# Editing a nanobody against S-protein homolog 7

A phenylalanine sits in a loop of S-protein homolog 7 from Arabidopsis thaliana, near a strand bearing isoleucines and a loop rich in acidic residues. This surface is the target, and the binder is a 121-residue nanobody.

Target sequence: SKLFPKNQLYFRNSFNRNYDILTVHCKSDKDDLGIHTVARSYVYFFKFGDSIFGDTEIVCTLNHGVSATKYKVTFTAYKESRFVIRFGAIKIWEARDDGIYLTDEDHDAVKMYGW

Starting binder: QVQLVESGGALVQPGGSLRLSCAASGFTISKSIIRWYRQAPGKEREWVAYIIVRFDITSYEDSVKGRFTISRDDARNTVYLQMNSLKPEDTAVYYCAKRDSRSPDYTVLSWGQGTQVTVSS

Folding the sequences together gives this model.
Amino acid sequence: SKLFPKNQLYFRNSFNRNYDILTVHCKSDKDDLGIHTVARSYVYFFKFGDSIFGDTEIVCTLNHGVSATKYKVTFTAYKESRFVIRFGAIKIWEARDDGIYLTDEDHDAVKMYGW
Amino acid sequence: QVQLVESGGALVQPGGSLRLSCAASGFTISKSIIRWYRQAPGKEREWVAYIIVRFDITSYEDSVKGRFTISRDDARNTVYLQMNSLKPEDTAVYYCAKRDSRSPDYTVLSWGQGTQVTVSS
Repeated sequence: SKLFPKNQLYFRNSFNRNYDILTVHCKSDKDDLGIHTVARSYVYFFKFGDSIFGDTEIVCTLNHGVSATKYKVTFTAYKESRFVIRFGAIKIWEARDDGIYLTDEDHDAVKMYGW
Repeated sequence: QVQLVESGGALVQPGGSLRLSCAASGFTISKSIIRWYRQAPGKEREWVAYIIVRFDITSYEDSVKGRFTISRDDARNTVYLQMNSLKPEDTAVYYCAKRDSRSPDYTVLSWGQGTQVTVSS
């Protein structure tokens, strides 16, 4: 059925007035999605389906700054709920000067991690 | 109360154009993802497109890419679907929808009543 699109994760470079490039590297159990650089105000995104076993998890590493290893955070960017059927989830992660924010539909952005 | 009202559906010839409207009330579209679906006679309802309004990010199903465009007017709390180069296979009832935020289930949507688009020679 085409009623529900695949899930999507967005990663936006929301840094202010500097030359910081956001680097995004996401992995799942099955796939390494590679390293992607994101210029200010641009996005990187990808689509994926949930597992029939309810175990889809996407782990991502974001880094920025003069020393890429100093400002580096690894976190679970998406984890499938075993108790709620989900189709077409869209989650937006923003890299801001003071941390990493999650924006979900109809909710204000929440700072989830610091740098 | 969340409400979505579609309008603009009509009978058109192949190759024609239409602009559908999705007027929203009970919430502000600027923080929402507004989705368009369609349902042809005897078929399942299928996803057509969406817009992540805050960032003006759009996505389209392959069969409509290059022909359909989503736009918004925040002041009117309305999302539009501009449909160009219409084909007979685009004939369907078109619906707009958003996630029903009262439910933790992301698959539960609030739907409009739909607007009929008919493309025939």

Every structure and binding effect described here is a computational prediction, not a measurement. Numbering runs sequentially along each chain, without an antibody scheme. All edits are to the binder, whose binding loops are CDR1, CDR2 and CDR3, and each variant is made from and compared with the best design so far.

## Lys31Arg, Ser101Pro and Thr107Gly

Q: What consequence do these edits have for binding?

A: Essentially none is predicted, and they are dropped. In CDR1, Arg31 keeps the salt bridge to target Asp108 but loses the backbone hydrogen bond to Asp106. In CDR3, Pro101 only grazes target Asp106, and Gly107 gives up threonine's packing against target Arg86 and Phe87.

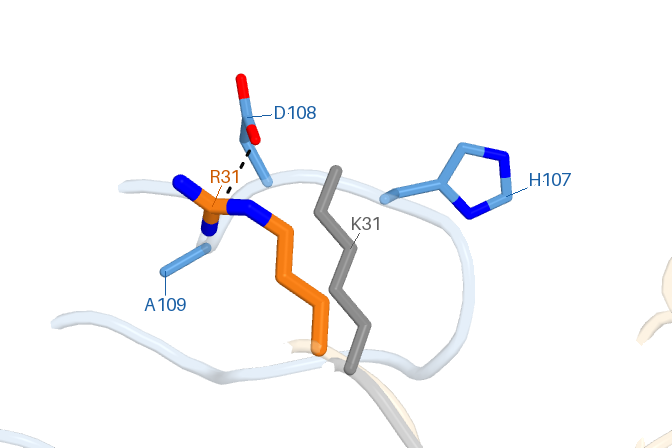
Lys31Arg, with the old side chain gray, the new one orange, and target His107, Asp108 and Ala109 blue. Only one of the repeated predictions is pictured each time, with dashes for its possible hydrogen bonds; the text follows the consensus of the predictions, so the two can differ.

## Asp105Ser

Q: What does Asp105Ser do to affinity?

A: Nothing meaningful; predicted affinity holds steady. The CDR3 aspartate brushes target Val84 and Ile85, while serine hydrogen-bonds to the Ile85 backbone. That bond brings no clear net benefit, and the edit is not kept.

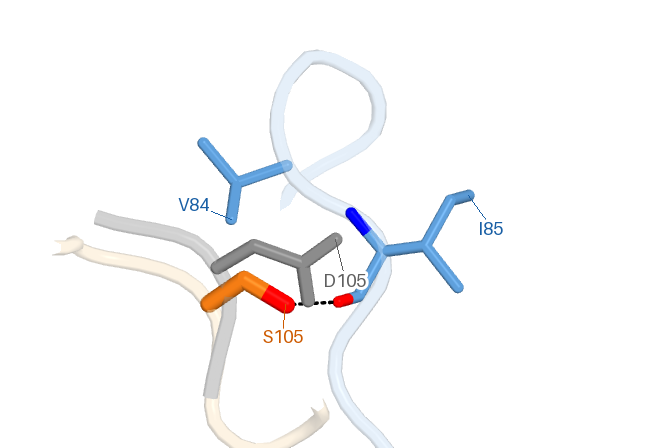
Asp105Ser beside target Val84 and Ile85.

## Arg54Ser, Arg102Ser and Thr107Ser

Q: How does affinity respond to these serines?

A: It is predicted to stay about level, so the starting design remains. In CDR2, Ser54 trades a salt bridge with target Glu94 for a hydrogen bond to target His107. Binder Ser107 bonds to the backbone of target Val84, and position 102 has no steady contact either way. The binder shifts, losing salt bridges to target Asp106 and Asp108, so gains and losses may cancel.

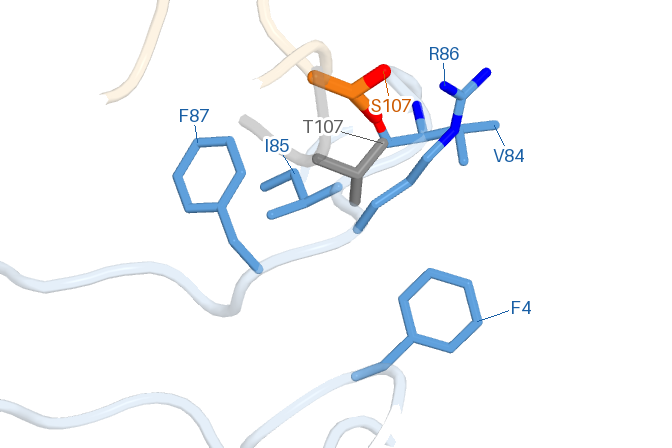
Thr107Ser with target Phe4 and Val84 through Phe87.

## Ile57Met

Q: In which direction does Ile57Met push binding?

A: Downward, by prediction, and it is discarded. Ile57 in CDR2 rests against target Tyr10, whereas the methionine variant cannot be placed reliably on the target. A branched side chain may suit that ring better than a flexible one, but there are no trustworthy new contacts to check.

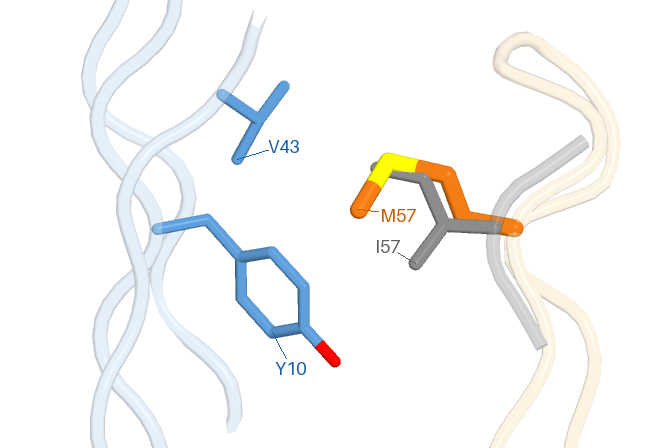
Ile57Met near target Tyr10 and Val43.

## Lys31Arg, Ser101Pro and Thr107Ser

Q: Do these edits strengthen binding?

A: No, modelled binding stays about the same, and none is kept. Arg31 preserves lysine's bonds to target Asp106 and Asp108, while Pro101 loosens contact with Asp106. Ser107 stays against target Phe87 and hydrogen-bonds to the Arg86 backbone, so much of the local chemistry survives.

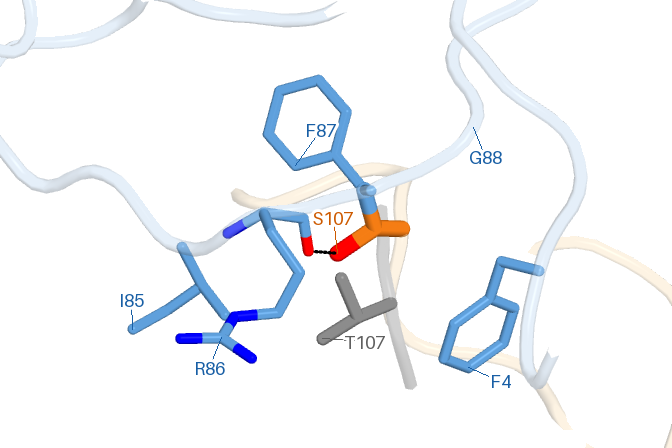
Thr107Ser with target Phe4 and Ile85 through Gly88.

## Tyr50Thr, Ser101Thr and Val108Ala

Q: Is binding better after these edits, or not?

A: Far better, the prediction says, and all three are carried forward. In CDR2, Thr50 keeps a hydrogen bond to target Gln8 but gives up tyrosine's contacts with Tyr10 and Ile90. In CDR3, Ala108 meets target Phe87 where valine had no steady partner, and Thr101 only skims target Asp106.

The binder shifts, bringing its Arg35 against target Ile90 and the Gly88 backbone, while its Lys31 and Ser32 lose their bonds to the acidic loop. Smaller side chains may allow a better seating, though no single edit can be credited.

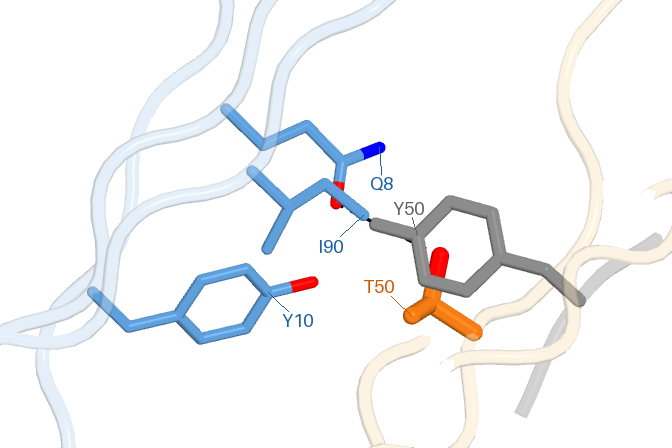
Tyr50Thr among target Gln8, Tyr10 and Ile90.

## Ile33Arg, Thr107Tyr and Leu109Arg

Q: What consequence do these edits have for binding?

A: Predicted binding becomes far weaker, and they are rejected. Beforehand, Ile33 in CDR1 lies against target Ile90 and Glu105, Leu109 in CDR3 against target Pro5, and Thr107 near target Ile85 and Phe87. The variant has no dependable placement. Putting charges at nonpolar contacts is a plausible cause, but the bulky tyrosine could also contribute.

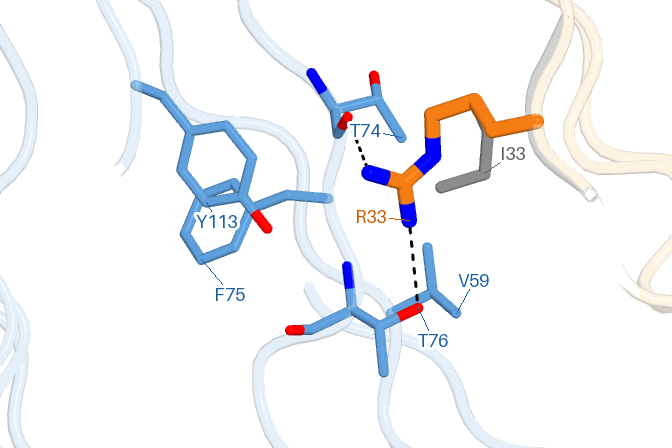
Ile33Arg, with the old binder laid onto the new pose, near target Val59, Phe75 and Tyr113.

## Val53Ser, Arg102Ser and Leu109Phe

Q: What do these edits do to affinity?

A: They raise predicted affinity, making this the best design so far. Phe109 keeps leucine's contact with target Pro5 and extends to Gly88, both reasonable surfaces for a flat ring. Positions 53 and 102 have no steady contact before or after. Binder Arg54 also gains a bond to the target His107 backbone, and binder Phe55 meets target Ile92, so the ring need not be the cause.

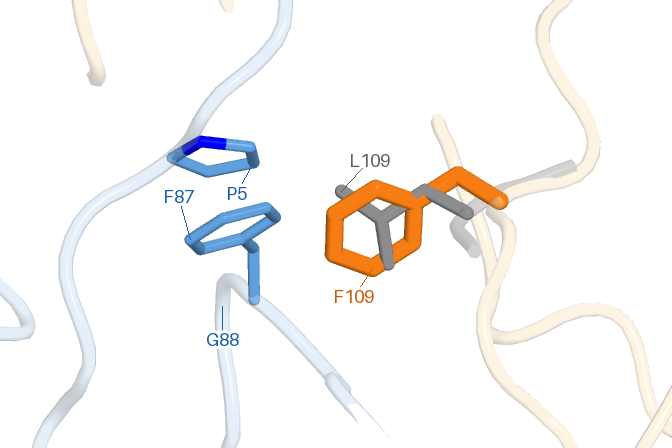
Leu109Phe with target Pro5, Phe87 and Gly88.

## Arg35Glu

Q: How does affinity respond to Arg35Glu?

A: Computed affinity is about unchanged, and arginine stays. This CDR1 charge reversal removes a salt bridge to target Glu105 and contacts with Gly88 and Ile90. The binder shifts and its Glu35 hydrogen-bonds to target Gln8, a rearrangement that may compensate.

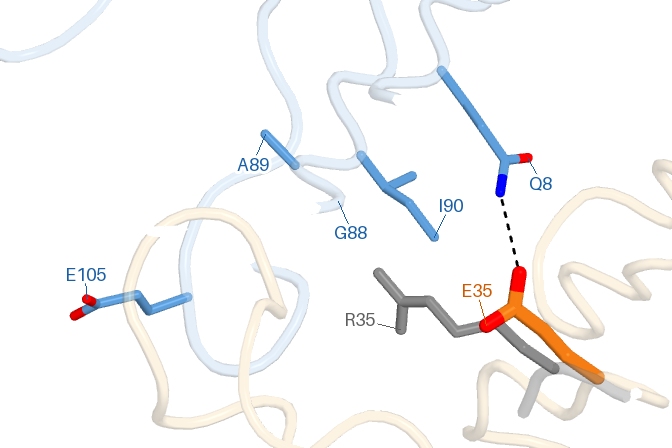
Arg35Glu with target Gln8, Gly88, Ile90 and Glu105.

## Asp105His

Q: In which direction does Asp105His push binding?

A: Slightly upward in the prediction, and it is carried forward. Both side chains lean on target Val84. The gains lie elsewhere: binder Tyr106 engages target His107, and binder Ile33 adds a backbone hydrogen bond to target Asp106. Since serine here made little difference earlier, removing the charge may not be the whole explanation.

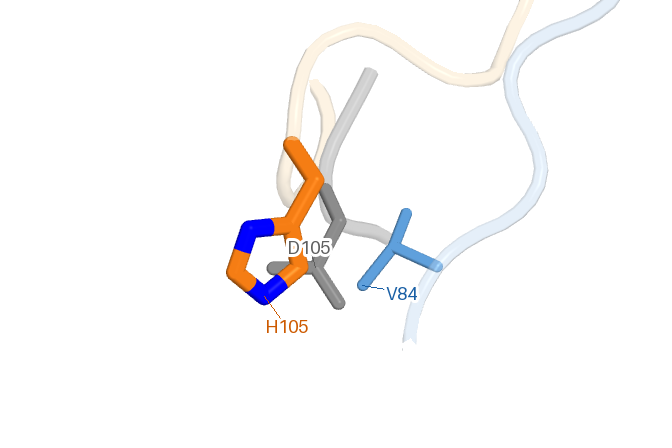
Asp105His beside target Val84.

## Ile52Met, Arg99Asn and Tyr106Ser

Q: Do these edits strengthen binding?

A: No, predicted binding gets far weaker, and they are dropped. Met52 in CDR2 retains contact with target Tyr10 and Ile92. In CDR3, Asn99 still bonds to the target Phe87 backbone but loses arginine's other contacts, including the Glu105 salt bridge. Ser106 abandons target Arg86 and His107. The combined CDR3 losses seem the likeliest cause.

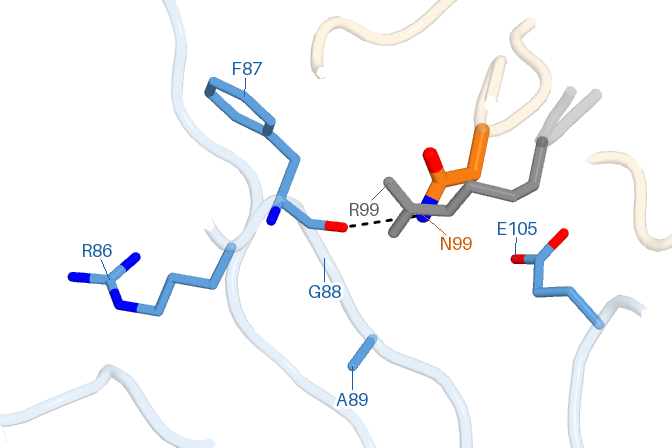
Arg99Asn with target Arg86, Phe87, Gly88 and Glu105.

## Arg54Ser

Q: Is binding better after Arg54Ser, or not?

A: Not better; it is predicted to be about the same, and arginine remains. Serine loses the salt bridge to target Asp108 and the bond to the His107 backbone. Such polar links may be worth little when water can replace them.

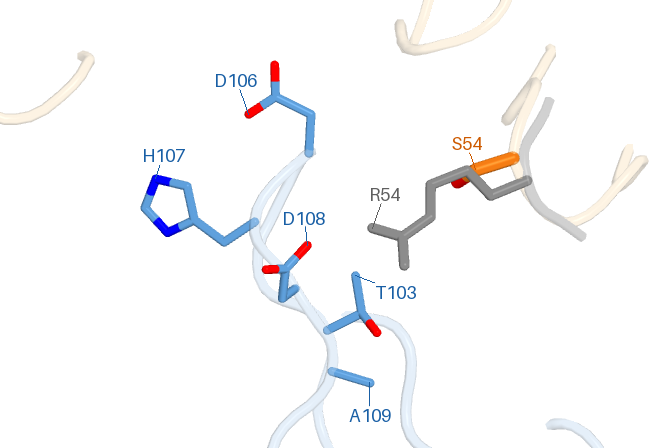
Arg54Ser near target Asp106, His107 and Asp108.

## Phe55Ile

Q: What consequence does Phe55Ile have for binding?

A: Modelled binding becomes weaker, so phenylalanine stays. Its ring in CDR2 spans target Ile92, Glu94 and Thr103, whereas isoleucine reaches only Glu94. Binder Ile57 also loses target Tyr10. This suggests that the position needs breadth as well as hydrophobicity.

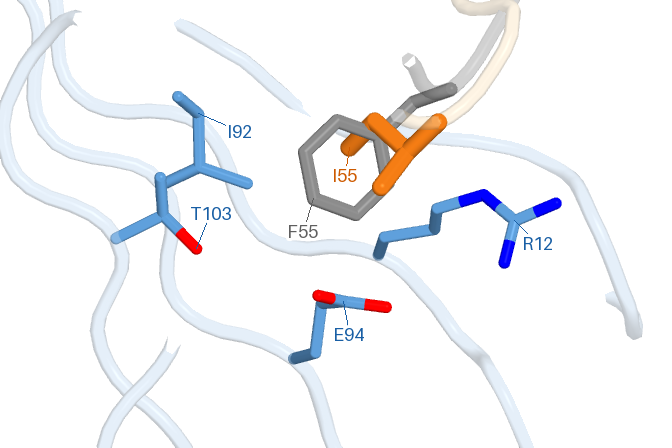
Phe55Ile with target Arg12, Ile92, Glu94 and Thr103.

## Ser32Arg, Ile52Trp and Lys98Asn

Q: What do these edits do to affinity?

A: They lower predicted affinity sharply and are discarded. Arg32 in CDR1 finds no steady partner, and Asn98 in CDR3 loses the salt bridge to target Asp106. Trp52 leaves target Tyr10 and spreads over Ile90, Ile92, Thr103 and Asp104 as the binder shifts. The large ring may force a poorer seating, though its effect is not isolated.

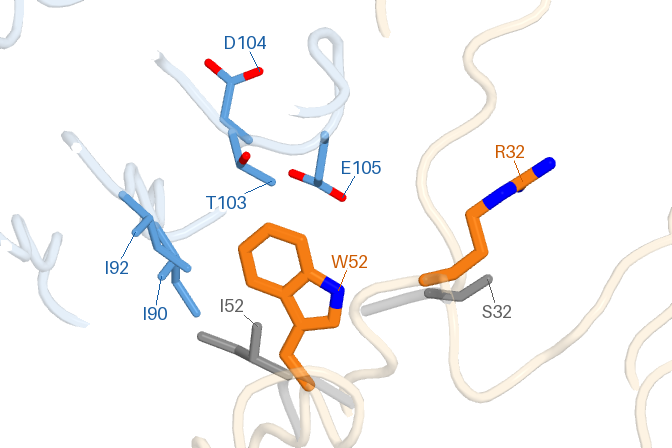
Ile52Trp and Ser32Arg, with the old binder laid onto the new pose, near target Ile90, Ile92 and Thr103 through Glu105.

## Ile33Tyr, Arg99Met and Thr101Lys

Q: How does affinity respond to these edits?

A: It is expected to change little, and they are not adopted. Tyr33 keeps isoleucine's packing partners and adds target Ile92 and Asp104. Met99 stays against target Arg86 and Gly88 without the Glu105 salt bridge. Lys101 pairs with target Asp106 as binder Lys98 lets go. The new contacts may offset the lost ones.

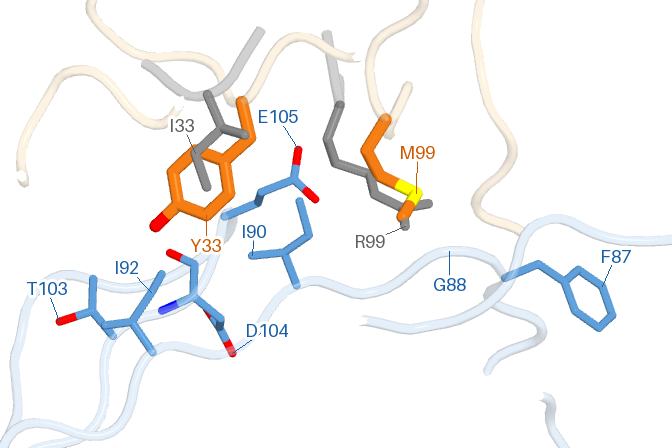
Arg99Met and Ile33Tyr with target Gly88, Ile90, Ile92, Asp104 and Glu105.

## Ile33His

Q: In which direction does Ile33His push binding?

A: Downward, as computed, so isoleucine stays. Histidine still touches target Ile90 and Glu105, and a hydrogen bond to the Glu105 backbone replaces the one to Asp106. Contacts this similar explain little; perhaps a polar ring makes a poorer cover for Ile90.

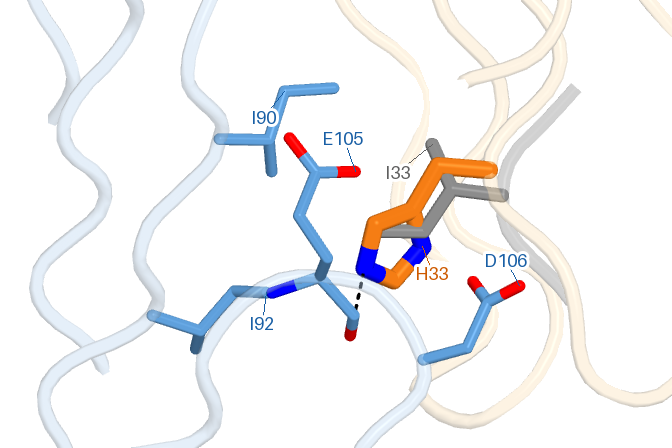
Ile33His with target Ile90, Ile92, Glu105 and Asp106.

## Lys31His, Thr50Met and His105Trp

Q: Do these edits strengthen binding?

A: No, binding is predicted to get far weaker, and they are rejected. His31, like lysine, only brushes target Asp106, and Trp105 stays on target Val84. Met50 presses against target Tyr10 and Ile90, which threonine merely grazes, while framework Trp47 of the binder loses target Gln8 and Phe45. Crowding at position 50 is plausible but unproven.

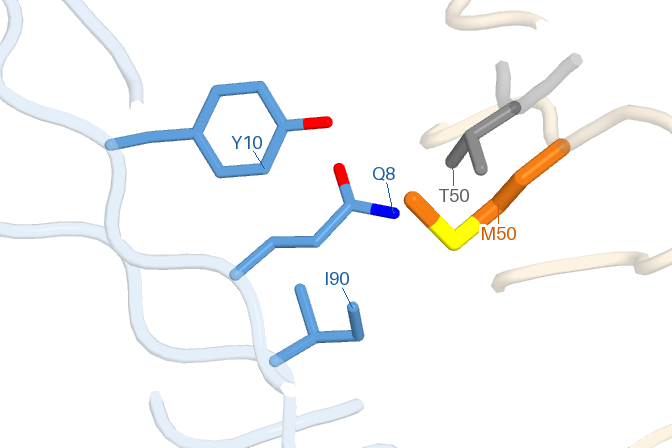
Thr50Met among target Gln8, Tyr10 and Ile90.

## Lys31Arg

Q: Is binding better after Lys31Arg, or not?

A: Not better; predicted binding is about unchanged, and lysine stays. Both side chains are positive and scarcely reach target Asp106, which fits a minor role for this position.

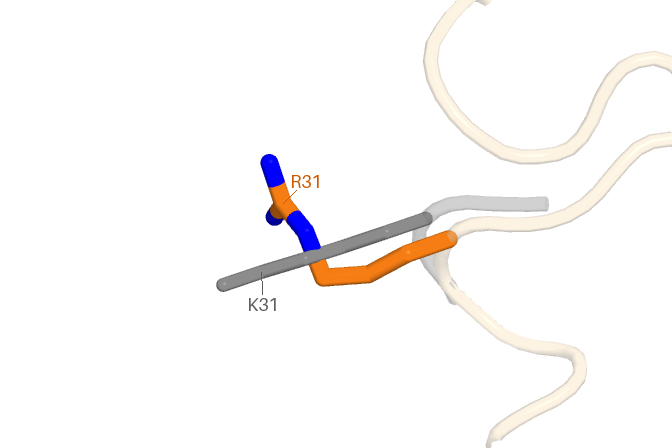
Lys31Arg, with no target residue close enough to be drawn.

## What this target wants from a binder

The best design overall carries Tyr50Thr, Val53Ser, Ser101Thr, Arg102Ser, Asp105His, Val108Ala and Leu109Phe. It is predicted to bind far better than the start, with a confidently modelled interface.

Final binder: QVQLVESGGALVQPGGSLRLSCAASGFTISKSIIRWYRQAPGKEREWVATIISRFDITSYEDSVKGRFTISRDDARNTVYLQMNSLKPEDTAVYYCAKRDTSSPHYTAFSWGQGTQVTVSS

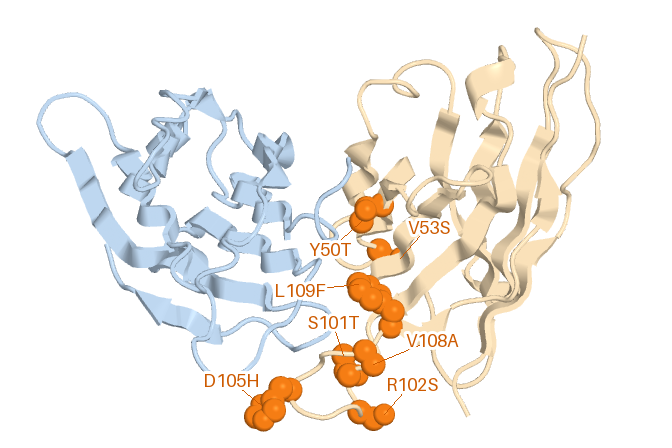
The final complex, with the target pale blue, the binder pale orange and side chains that differ from the start as orange spheres.

The predictions favor nonpolar cover for the target's strands around Tyr10, Ile90 and Ile92. Single edits support binder Ile33, a broad aromatic Phe55 and a branched Ile57. Tyrosine at 33 is tolerated alongside other edits, while histidine fares worse. Grouped edits suggest, less firmly, small residues at binder positions 50 and 108, moderate bulk at 52 and an aromatic ring at 109.

Against the target's loops, the favored binder places Arg99 along Arg86 through Gly88 and beside Glu105. Its Tyr106 meets target Arg86 and His107, and its His105, on target Val84, brings a slight predicted gain. Individual salt bridges appear negotiable, since binder Arg35 or Arg54 can be replaced with little predicted effect.

The predictions argue against polar or charged residues at the nonpolar contacts, extra bulk at binder positions 50 and 52, and stripping the contacts of positions 99 and 106 together, though most of these cautions rest on edits made in combination.